User: How can a nanobody grip a surface where acidic side chains, which are costly to strip of water, lie among exposed nonpolar ones? The target is a bacterial OsmC family peroxiredoxin.

Target: MTTASIASIAYRVEIRNGRHELTADEPLNLGGGDTGPTPDELLEAALASCTAITLRMYANRKEWPVTEINVAVYLERKDDKTIFTRNIQIEGTIDEAQKERLLQIAKACPVSKTLSGSIDIKTQIV

Starting nanobody: QVQLVESGGGLVQAGGSLRLSCAASGRTDNIYAMGWFRQAPGKEREFVAVVYWSNGRTDYAHSVKGRFTISRDNAKNTVYLQMNSLKPEDTAVYYCAVIDYSPFQGSRIYWGQGTQVTVSS

A model of the two together, with the target as the first chain:
């Protein structure tokens, strides 16, 4: 469970989940403090980190000699659609079949499945 | 509406250098970042380099780090990509991008027309 708090300081947000803390904000030209990522950058980070973790876990389970995994994610809004583009670079002595398998594993990461599916957001003021 | 004018592409030998430039005009009030992306035939568009407009921070794709340098001229809304030690694998159409951001609409990307870079072996 994640909570976010914003007080009167524009637009620094304190984010907490149990023992972890991070900050979100807005850019300077929009009156923010630029002290943390934007909300869209948090979406990109969620997909990038989920992808990297999923691939690392799979490679470790298979004992494949993957030394580094680099994931870049960017989103854009086009018409009525949001497009996430994900580029994966893998370092290690692996063959093309292993790379193809890692590609399929990346597509199946939990955040990928969430963002690819139908989403229901239930909202209330309490 | 942002218009992007790219220049500097061409044919170059492996190991050579090119410098790309891109000027943004029109509605430029909300530039969050400018950057370069590339697309080789049969592949998806790939991130290359970005510079964030407010603080000048840069980031690079792993494959180009140490060889490519992005820079900016904020006064001219212009971004540059210095490409050194070019390899045949760098052959692609290079696209300039403006990342526009507002809290109510989120992030949006405006693309240039692209400029061909061909690196011969």
């Amino acid at each position: 469970m994640t909570t976010a708090s914003i007080a009167s300081i524009a637009y620094r947000v304190e984010i907490r989940n149990g023992r972890h803390e991070l900050t979100a904000d807005e850019p300077l030209n929009l009156g923010g403090g630029d002290t943390g990522p934007t909300p869209d950058e948090l979406l990109e980070a969620a997909l990038a980190s989920c992808t990297a973790i999923t691939l690392r876990m799979y490679a470790n389970r298979k004992e494949w000699p993957v030394t580094e995994i680099n994931v870049a994610v960017y989103l854009e809004r086009k018409d009525d659609k949001t497009i996430f583009t994900r580029n994966i670079q893998i370092e290690g002595t692996i063959d093309e079949a292993q790379k193809e398998r890692l590609l399929q594993i990346a597509k199946a990461c939990p955040v990928s499945k969430t963002l690819s599916g139908s989403i229901d957001i239930k909202t209330q003021i309490v | 509406q942002v218009q992007l004018v790219e220049s500097g592409g061409g044919l170059v030998q492996a190991g050579g250098s090119l410098r790309l430039s891109c000027a943004a005009s029109g509605r430029t009030d909300n530039i969050y970042a400018m950057g370069w992306f590339r697309q080789a035939p049969g592949k998806e568009r790939e991130f290359v380099a970005v510079v964030y407009w407010s603080n000048g921070r840069t980031d690079y794709a792993h494959s180009v780090k140490g060889r490519f340098t992005i820079s900016r001229d904020n006064a001219k809304n212009t971004v540059y990509l210095q490409m050194n030690s070019l390899k045949p694998e760098d052959t692609a159409v290079y696209y300039c991008a403006v990342i526009d951001y507002s809290p109510f609409q989120g992030s949006r990307i405006y693309w240039g027309q692209g400029t061909q870079v061909t690196v011969s072996s």

Expert: It has to make up for the water it displaces. All structures and binding changes here are computed predictions, not observations. Each candidate mutates the incumbent, the best design so far, and is compared with it. Numbering runs sequentially along each chain, without an antibody scheme.

User: What do Tyr101Thr and Ser102Trp do in CDR3?

Expert: The modelled interaction gets weaker. Binder Tyr101 hydrogen-bonds to target Glu26 and rests against Pro27, Leu30 and Thr38, while binder Ser102 only grazes the target. Threonine may be too short for that patch, but the candidate has no reliable pose to confirm this.

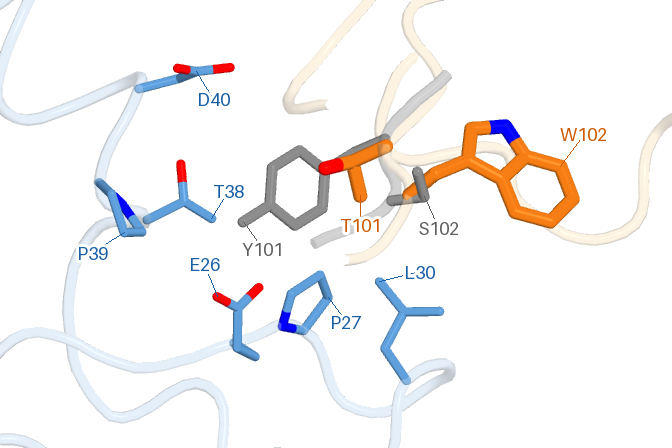
Tyr101Thr and Ser102Trp overlaid on the earlier pose near target Glu26 and Leu30, with old side chains gray, new ones orange and target residues blue. Only one of the repeated predictions is pictured each time, with dashes for its possible hydrogen bonds; the discussion ignores those that don't recur across predictions.

User: What about Tyr101Arg with Pro103Ile?

Expert: This pair strengthens the modelled interaction and becomes the incumbent. Arginine forms salt bridges with target Glu26 and Asp40 while still lying against Leu30 and Thr38. Isoleucine stays against target Glu26 and trades Leu30 for Tyr11. Charge pairing plausibly helps, though neither mutation is tested alone.

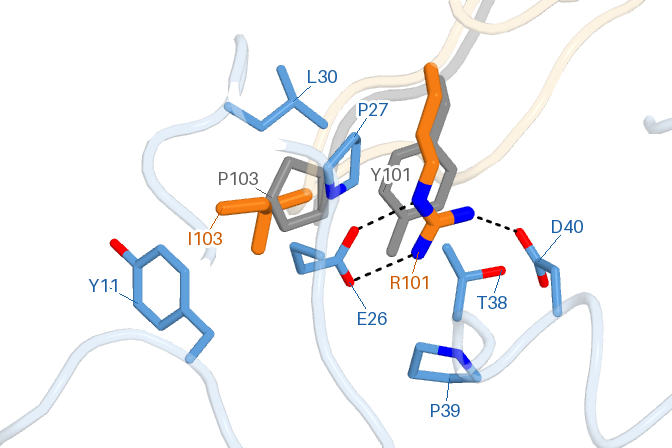
Tyr101Arg and Pro103Ile with target Tyr11, Glu26 and Asp40.

User: And Ser54Gly in CDR2, with Ile103Val?

Expert: The modelled interaction is about the same, so the incumbent stays. Serine's light touch on target Asp34 disappears, as does isoleucine's packing against Tyr11 and Glu26, suggesting that neither is essential.

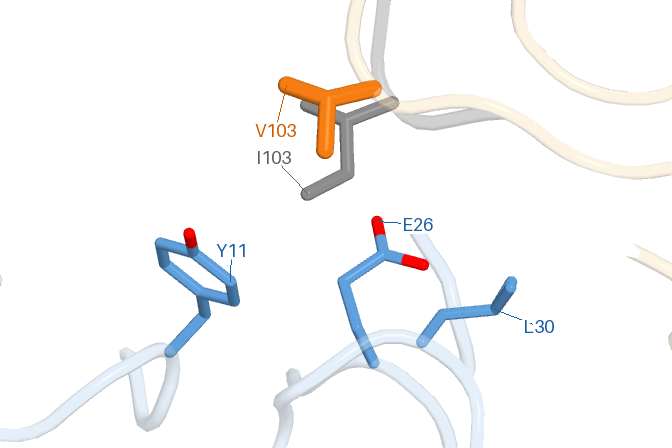
Ile103Val near target Tyr11 and Glu26.

User: How do Tyr32Ile in CDR1 and Gly106Tyr in CDR3 fare?

Expert: They make the modelled interaction much weaker. Binder Tyr32 sits against target Pro27 and Thr38 and hydrogen-bonds to Glu41; the glycine skims target Asp40 and Arg77. Losing the ring or crowding the loop could be responsible, but the new pose is too uncertain to tell.

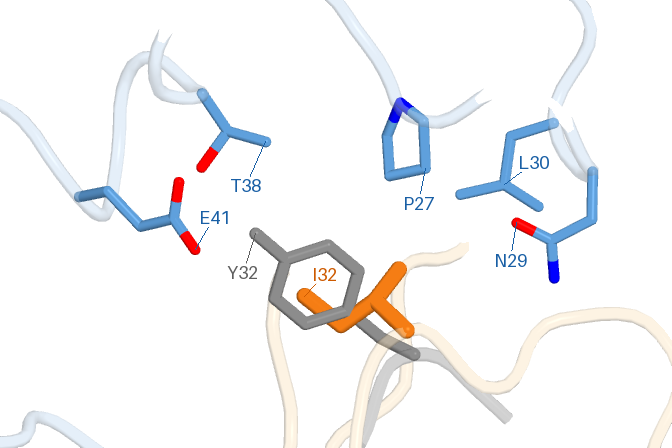
Tyr32Ile beside target Pro27, Thr38 and Glu41.

User: What follows from Ile31Val in CDR1 and Ser107Gln in CDR3?

Expert: The modelled interaction gets stronger, and both are carried forward. Serine hydrogen-bonds to target Asp40. The longer glutamine reaches target Glu44 and the Leu75 backbone, while its own backbone bonds to Asp40 and Arg77. Valine turns a glancing contact with target Asn29 into a backbone hydrogen bond, and binder Ser54 gains a bond to target Asp34. Either mutation may contribute.

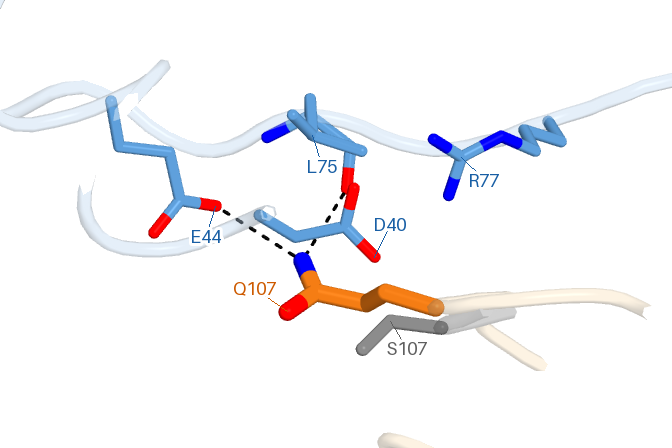
Ser107Gln among target Asp40, Glu44, Leu75 and Arg77.

User: What happens with Ser54Leu and Arg101Phe?

Expert: The modelled interaction weakens sharply. Phenylalanine covers target Pro27, Leu30 and Thr38 but cannot replace arginine's salt bridges. Leucine still touches target Leu28, yet binder positions 54 and 55 lose their hydrogen bonds to target Asp34. Nonpolar contact seems a poor substitute here.

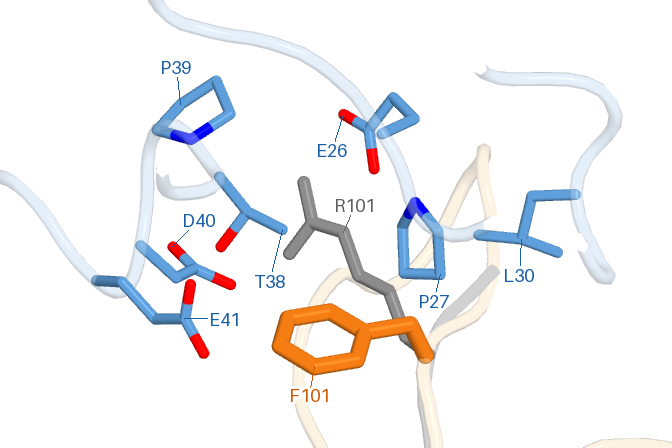
Arg101Phe with target Glu26, Leu30, Thr38 and Asp40.

User: And Val31Pro with Tyr32Trp?

Expert: A weaker modelled interaction results. Proline, which has no backbone NH, loses the bond to target Asn29. Tryptophan preserves tyrosine's packing but not its bond to target Glu41, and binder Asn55 lets go of target Asp34. Any of these losses could matter.

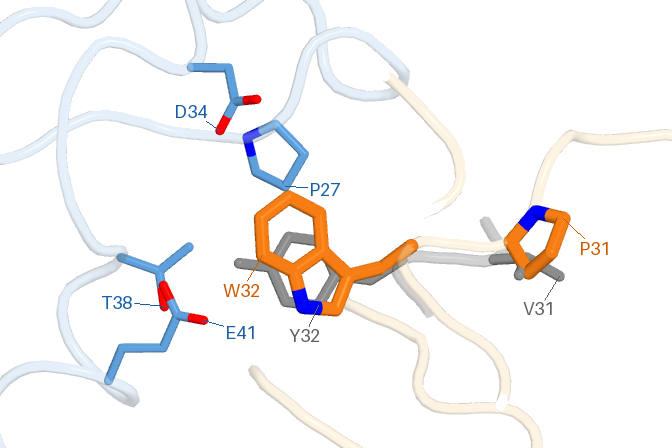
Val31Pro and Tyr32Trp near target Pro27, Thr38 and Glu41.

User: What do Tyr52Gly and Ser54Thr do in CDR2?

Expert: They leave the modelled interaction essentially unchanged and are not kept. The tyrosine only brushes target Glu41, and glycine makes no lasting contact. Threonine meets target Asn29 in place of Leu28 and Asp34. Gains elsewhere, such as binder Phe47 against target Ala72, may offset the losses.

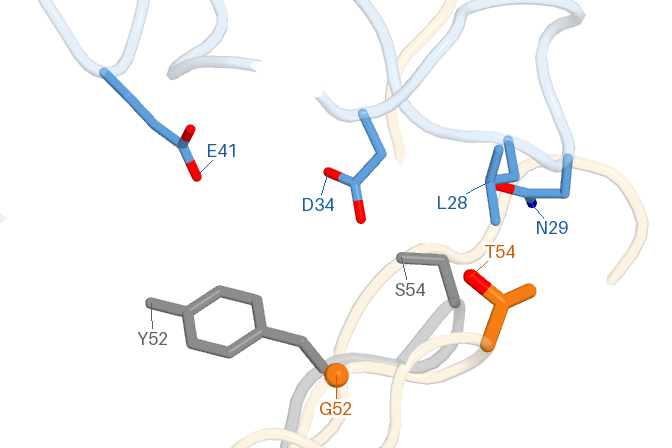
Tyr52Gly and Ser54Thr with target Leu28, Asn29, Asp34 and Glu41.

User: How about Tyr32Arg and Tyr52Ile?

Expert: The modelled interaction weakens. Arginine gains salt bridges to target Asp34 and Glu41 but gives up the ring's contact with Thr38. Isoleucine finds no stable partner, and binder Asn55 loses target Asp34. Shape may matter more than charge at binder position 32.

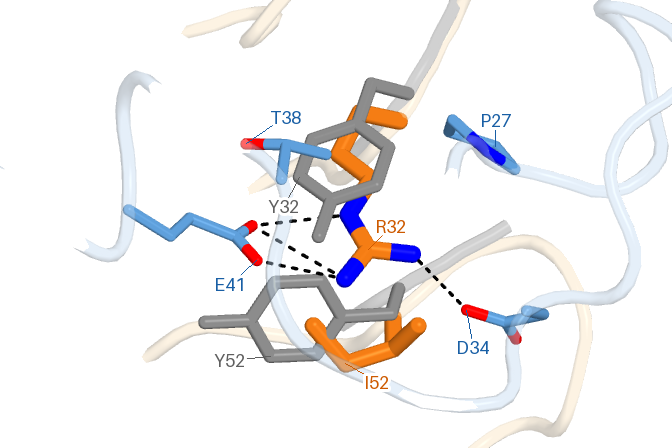
Tyr32Arg and Tyr52Ile beside target Asp34, Thr38 and Glu41.

User: What comes of Arg101Ser with Arg108Ala?

Expert: The modelled interaction becomes far weaker. Serine loses the salt bridges to target Glu26 and Asp40, while alanine loses packing against target Arg77 and a bond to its backbone. These short CDR3 replacements probably sacrifice both reach and useful charge.

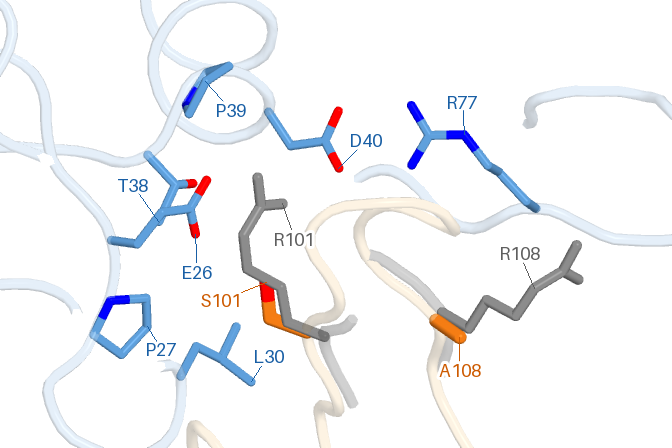
Arg101Ser and Arg108Ala with target Glu26, Asp40 and Arg77.

User: And Ser54Lys with Gln107Ser?

Expert: Together they greatly weaken the modelled interaction. Serine holds target Asp40 and Arg77 but falls short of Glu44 and Leu75, which may explain part of the decline. Lysine, despite its charge, does not pair with target Asp34 and lies against Asn29 instead.

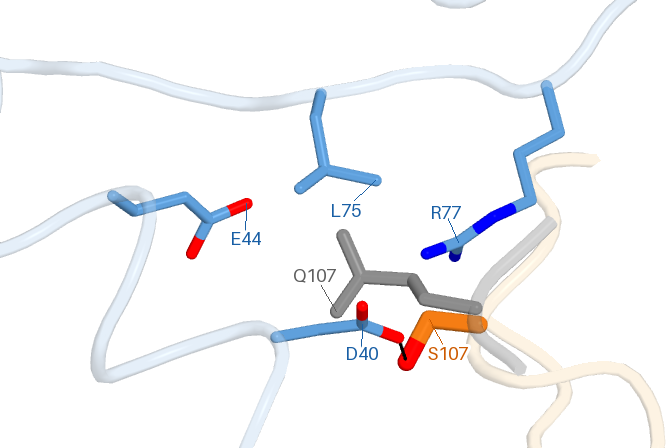
Gln107Ser near target Asp40, Glu44 and Leu75.

User: What about Asn30Tyr in CDR1, with Gln107Phe?

Expert: The modelled interaction is much weaker. Tyrosine makes fuller contact with target Leu30, and phenylalanine lies against Asp40, Glu41 and Leu75. However, glutamine's hydrogen bonds to target Glu44 and Leu75 vanish. Covering carboxylates with a ring that cannot satisfy them is probably costly.

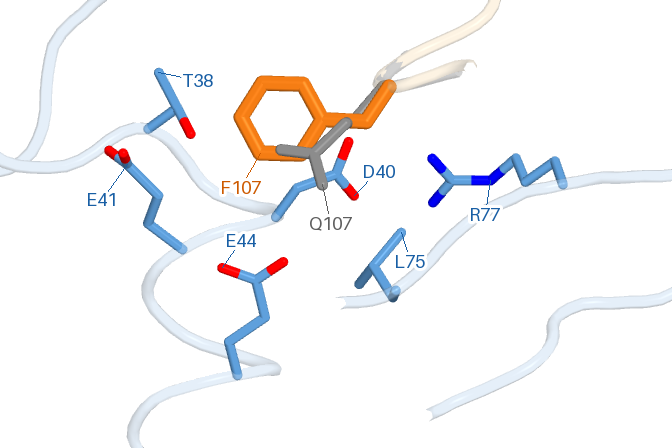
Gln107Phe among target Asp40, Glu41, Glu44 and Leu75.

User: How do Arg108Tyr and Ile109Gln fare in CDR3?

Expert: They weaken the modelled interaction. Tyrosine still touches target Arg77 but loses the bond to its backbone. Glutamine, like isoleucine, meets target Tyr74 and Glu76, though its polar amide may suit the ring less well. Binder Arg45 also loses its backbone bond to target Tyr74.

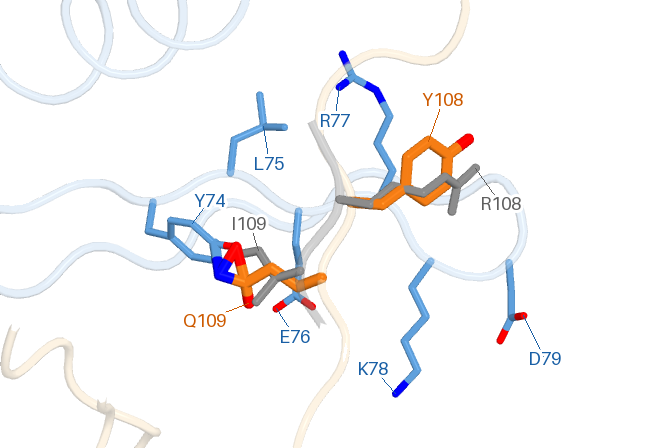
Arg108Tyr and Ile109Gln along target Tyr74, Glu76 and Arg77.

User: What is the effect of Tyr52Arg and Gln107Glu?

Expert: A far weaker modelled interaction. Arginine gains a salt bridge to target Glu41, but glutamate puts negative charge near Asp40, Glu41 and Glu44 and cannot donate glutamine's side-chain hydrogen bonds. Repulsion likely outweighs the new pairing.

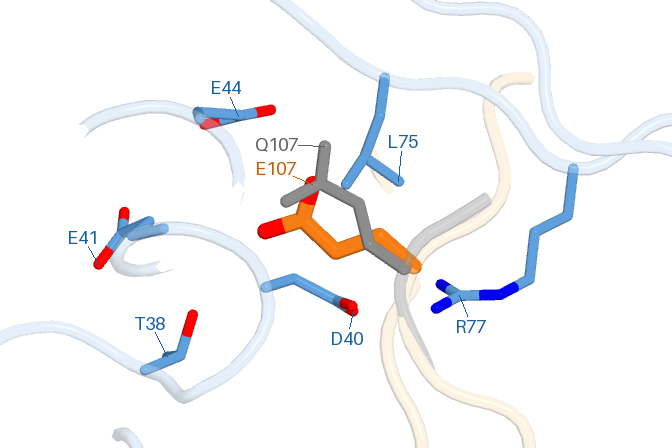
Gln107Glu beside target Asp40, Glu41 and Glu44.

User: And Arg101Lys with Ile109Asn?

Expert: The modelled interaction gets much weaker. Lysine keeps the salt bridge to target Asp40 but not Glu26, suggesting that arginine's broad, forked tip matters beyond its charge. Asparagine loses contact with target Tyr74, and binder Gln107 loses its bond to target Glu44, so the cause may be shared.

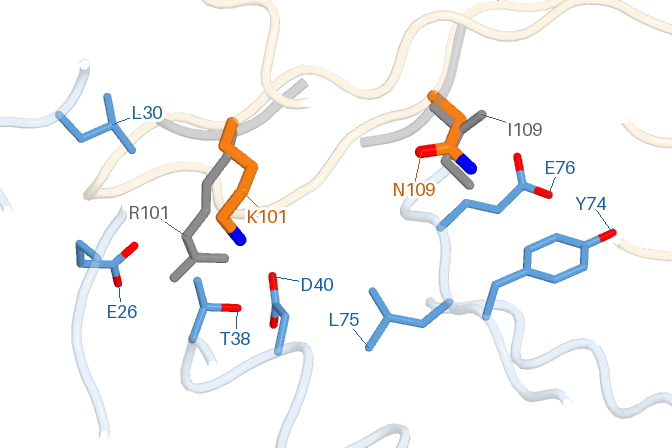
Arg101Lys and Ile109Asn with target Glu26, Asp40, Tyr74 and Glu76.

User: What do Asp100Lys and Ile109Leu do in CDR3?

Expert: They make the modelled interaction stronger, giving a new incumbent. Leucine lies against target Tyr74 and Glu76 as isoleucine does, binder position 100 has no steady partner before or after, and binder Ile103 regains target Glu26. These contacts hardly explain the gain. Reversing a negative charge may help at a distance against this acidic surface, or leucine may fit better.

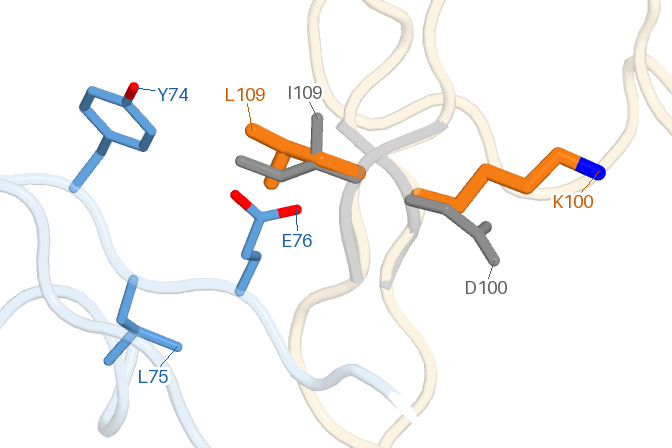
Asp100Lys and Ile109Leu, with target Tyr74, Leu75 and Glu76.

User: How about Gln107Ser with Leu109Pro?

Expert: The modelled interaction weakens greatly. Serine again misses target Glu44 and Leu75, while proline keeps Glu76 but loses Tyr74. A regained backbone bond from binder Val31 to target Asn29 apparently cannot compensate.

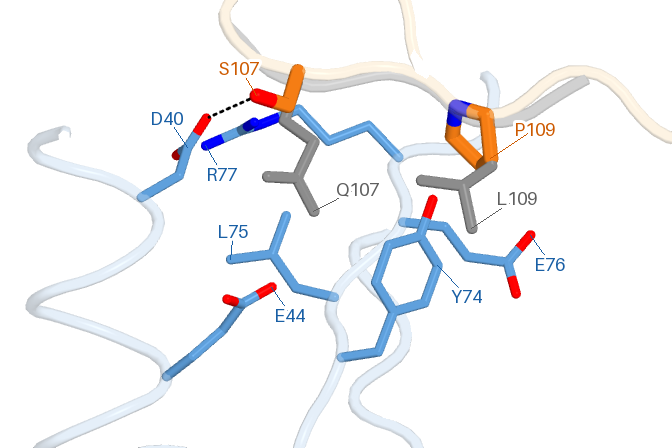
Gln107Ser and Leu109Pro near target Glu44, Tyr74, Leu75 and Glu76.

User: And Tyr52Phe with Leu109Trp?

Expert: This candidate's modelled interaction is far weaker. Phenylalanine grazes target Glu41 as tyrosine does, and tryptophan keeps Tyr74 and Glu76 while adding a bond to the Leu75 backbone. Binder Ile103 loses target Glu26, but other contacts appear, leaving the result poorly explained. Tryptophan's bulk may strain the fit.

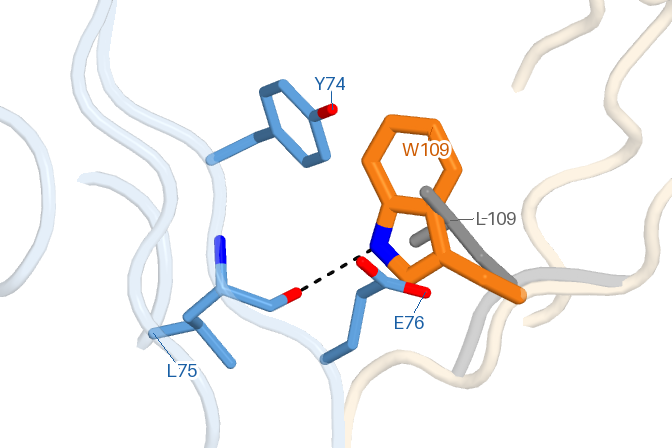
Leu109Trp beside target Tyr74, Leu75 and Glu76.

User: Which design is best overall?

Expert: The incumbent carrying Ile31Val, Asp100Lys, Tyr101Arg, Pro103Ile, Ser107Gln and Ile109Leu. Its modelled interaction is far stronger than the starting nanobody's, and its interface is confidently predicted.

Final nanobody: QVQLVESGGGLVQAGGSLRLSCAASGRTDNVYAMGWFRQAPGKEREFVAVVYWSNGRTDYAHSVKGRFTISRDNAKNTVYLQMNSLKPEDTAVYYCAVIKRSIFQGQRLYWGQGTQVTVSS

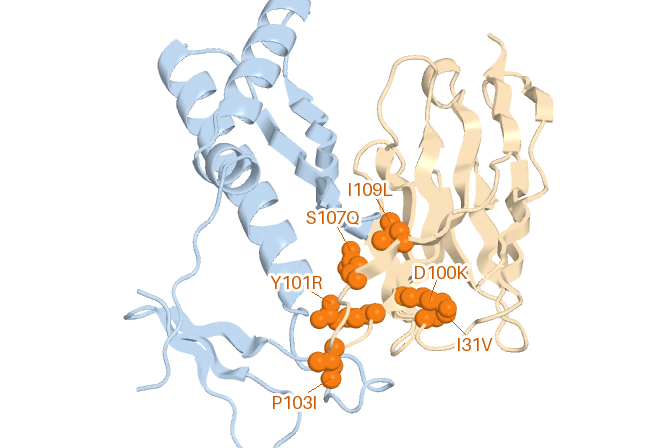
The final complex, with the target pale blue, the binder pale orange and mutated side chains as orange spheres.

User: What does this target want from a binder?

Expert: The predictions favor hydrogen-bond donors shaped to reach its acids. Binder Arg101 spans target Glu26 and Asp40. Binder Gln107 links target Glu44 and the Leu75 backbone, and binder Tyr32 combines ring packing with a bond to target Glu41.

Along the target's strands, they favor a medium-sized nonpolar side chain at binder position 109 against target Tyr74, with binder Arg108 bonding to the backbone of target Arg77. The binder's framework residues Phe37, Arg45, Glu46, Phe47, His62 and Trp111 also meet these strands but are never varied. Binder positions 52, 54 and 103 appear to tolerate some smaller or similar residues.

Because the mutations come in pairs, each preference is an inference. The predictions argue against short, acidic or aromatic residues at binder position 107, replacing Arg101 or Tyr32, and polar residues, proline or great bulk at 109. An added salt bridge does not by itself ensure stronger predicted binding.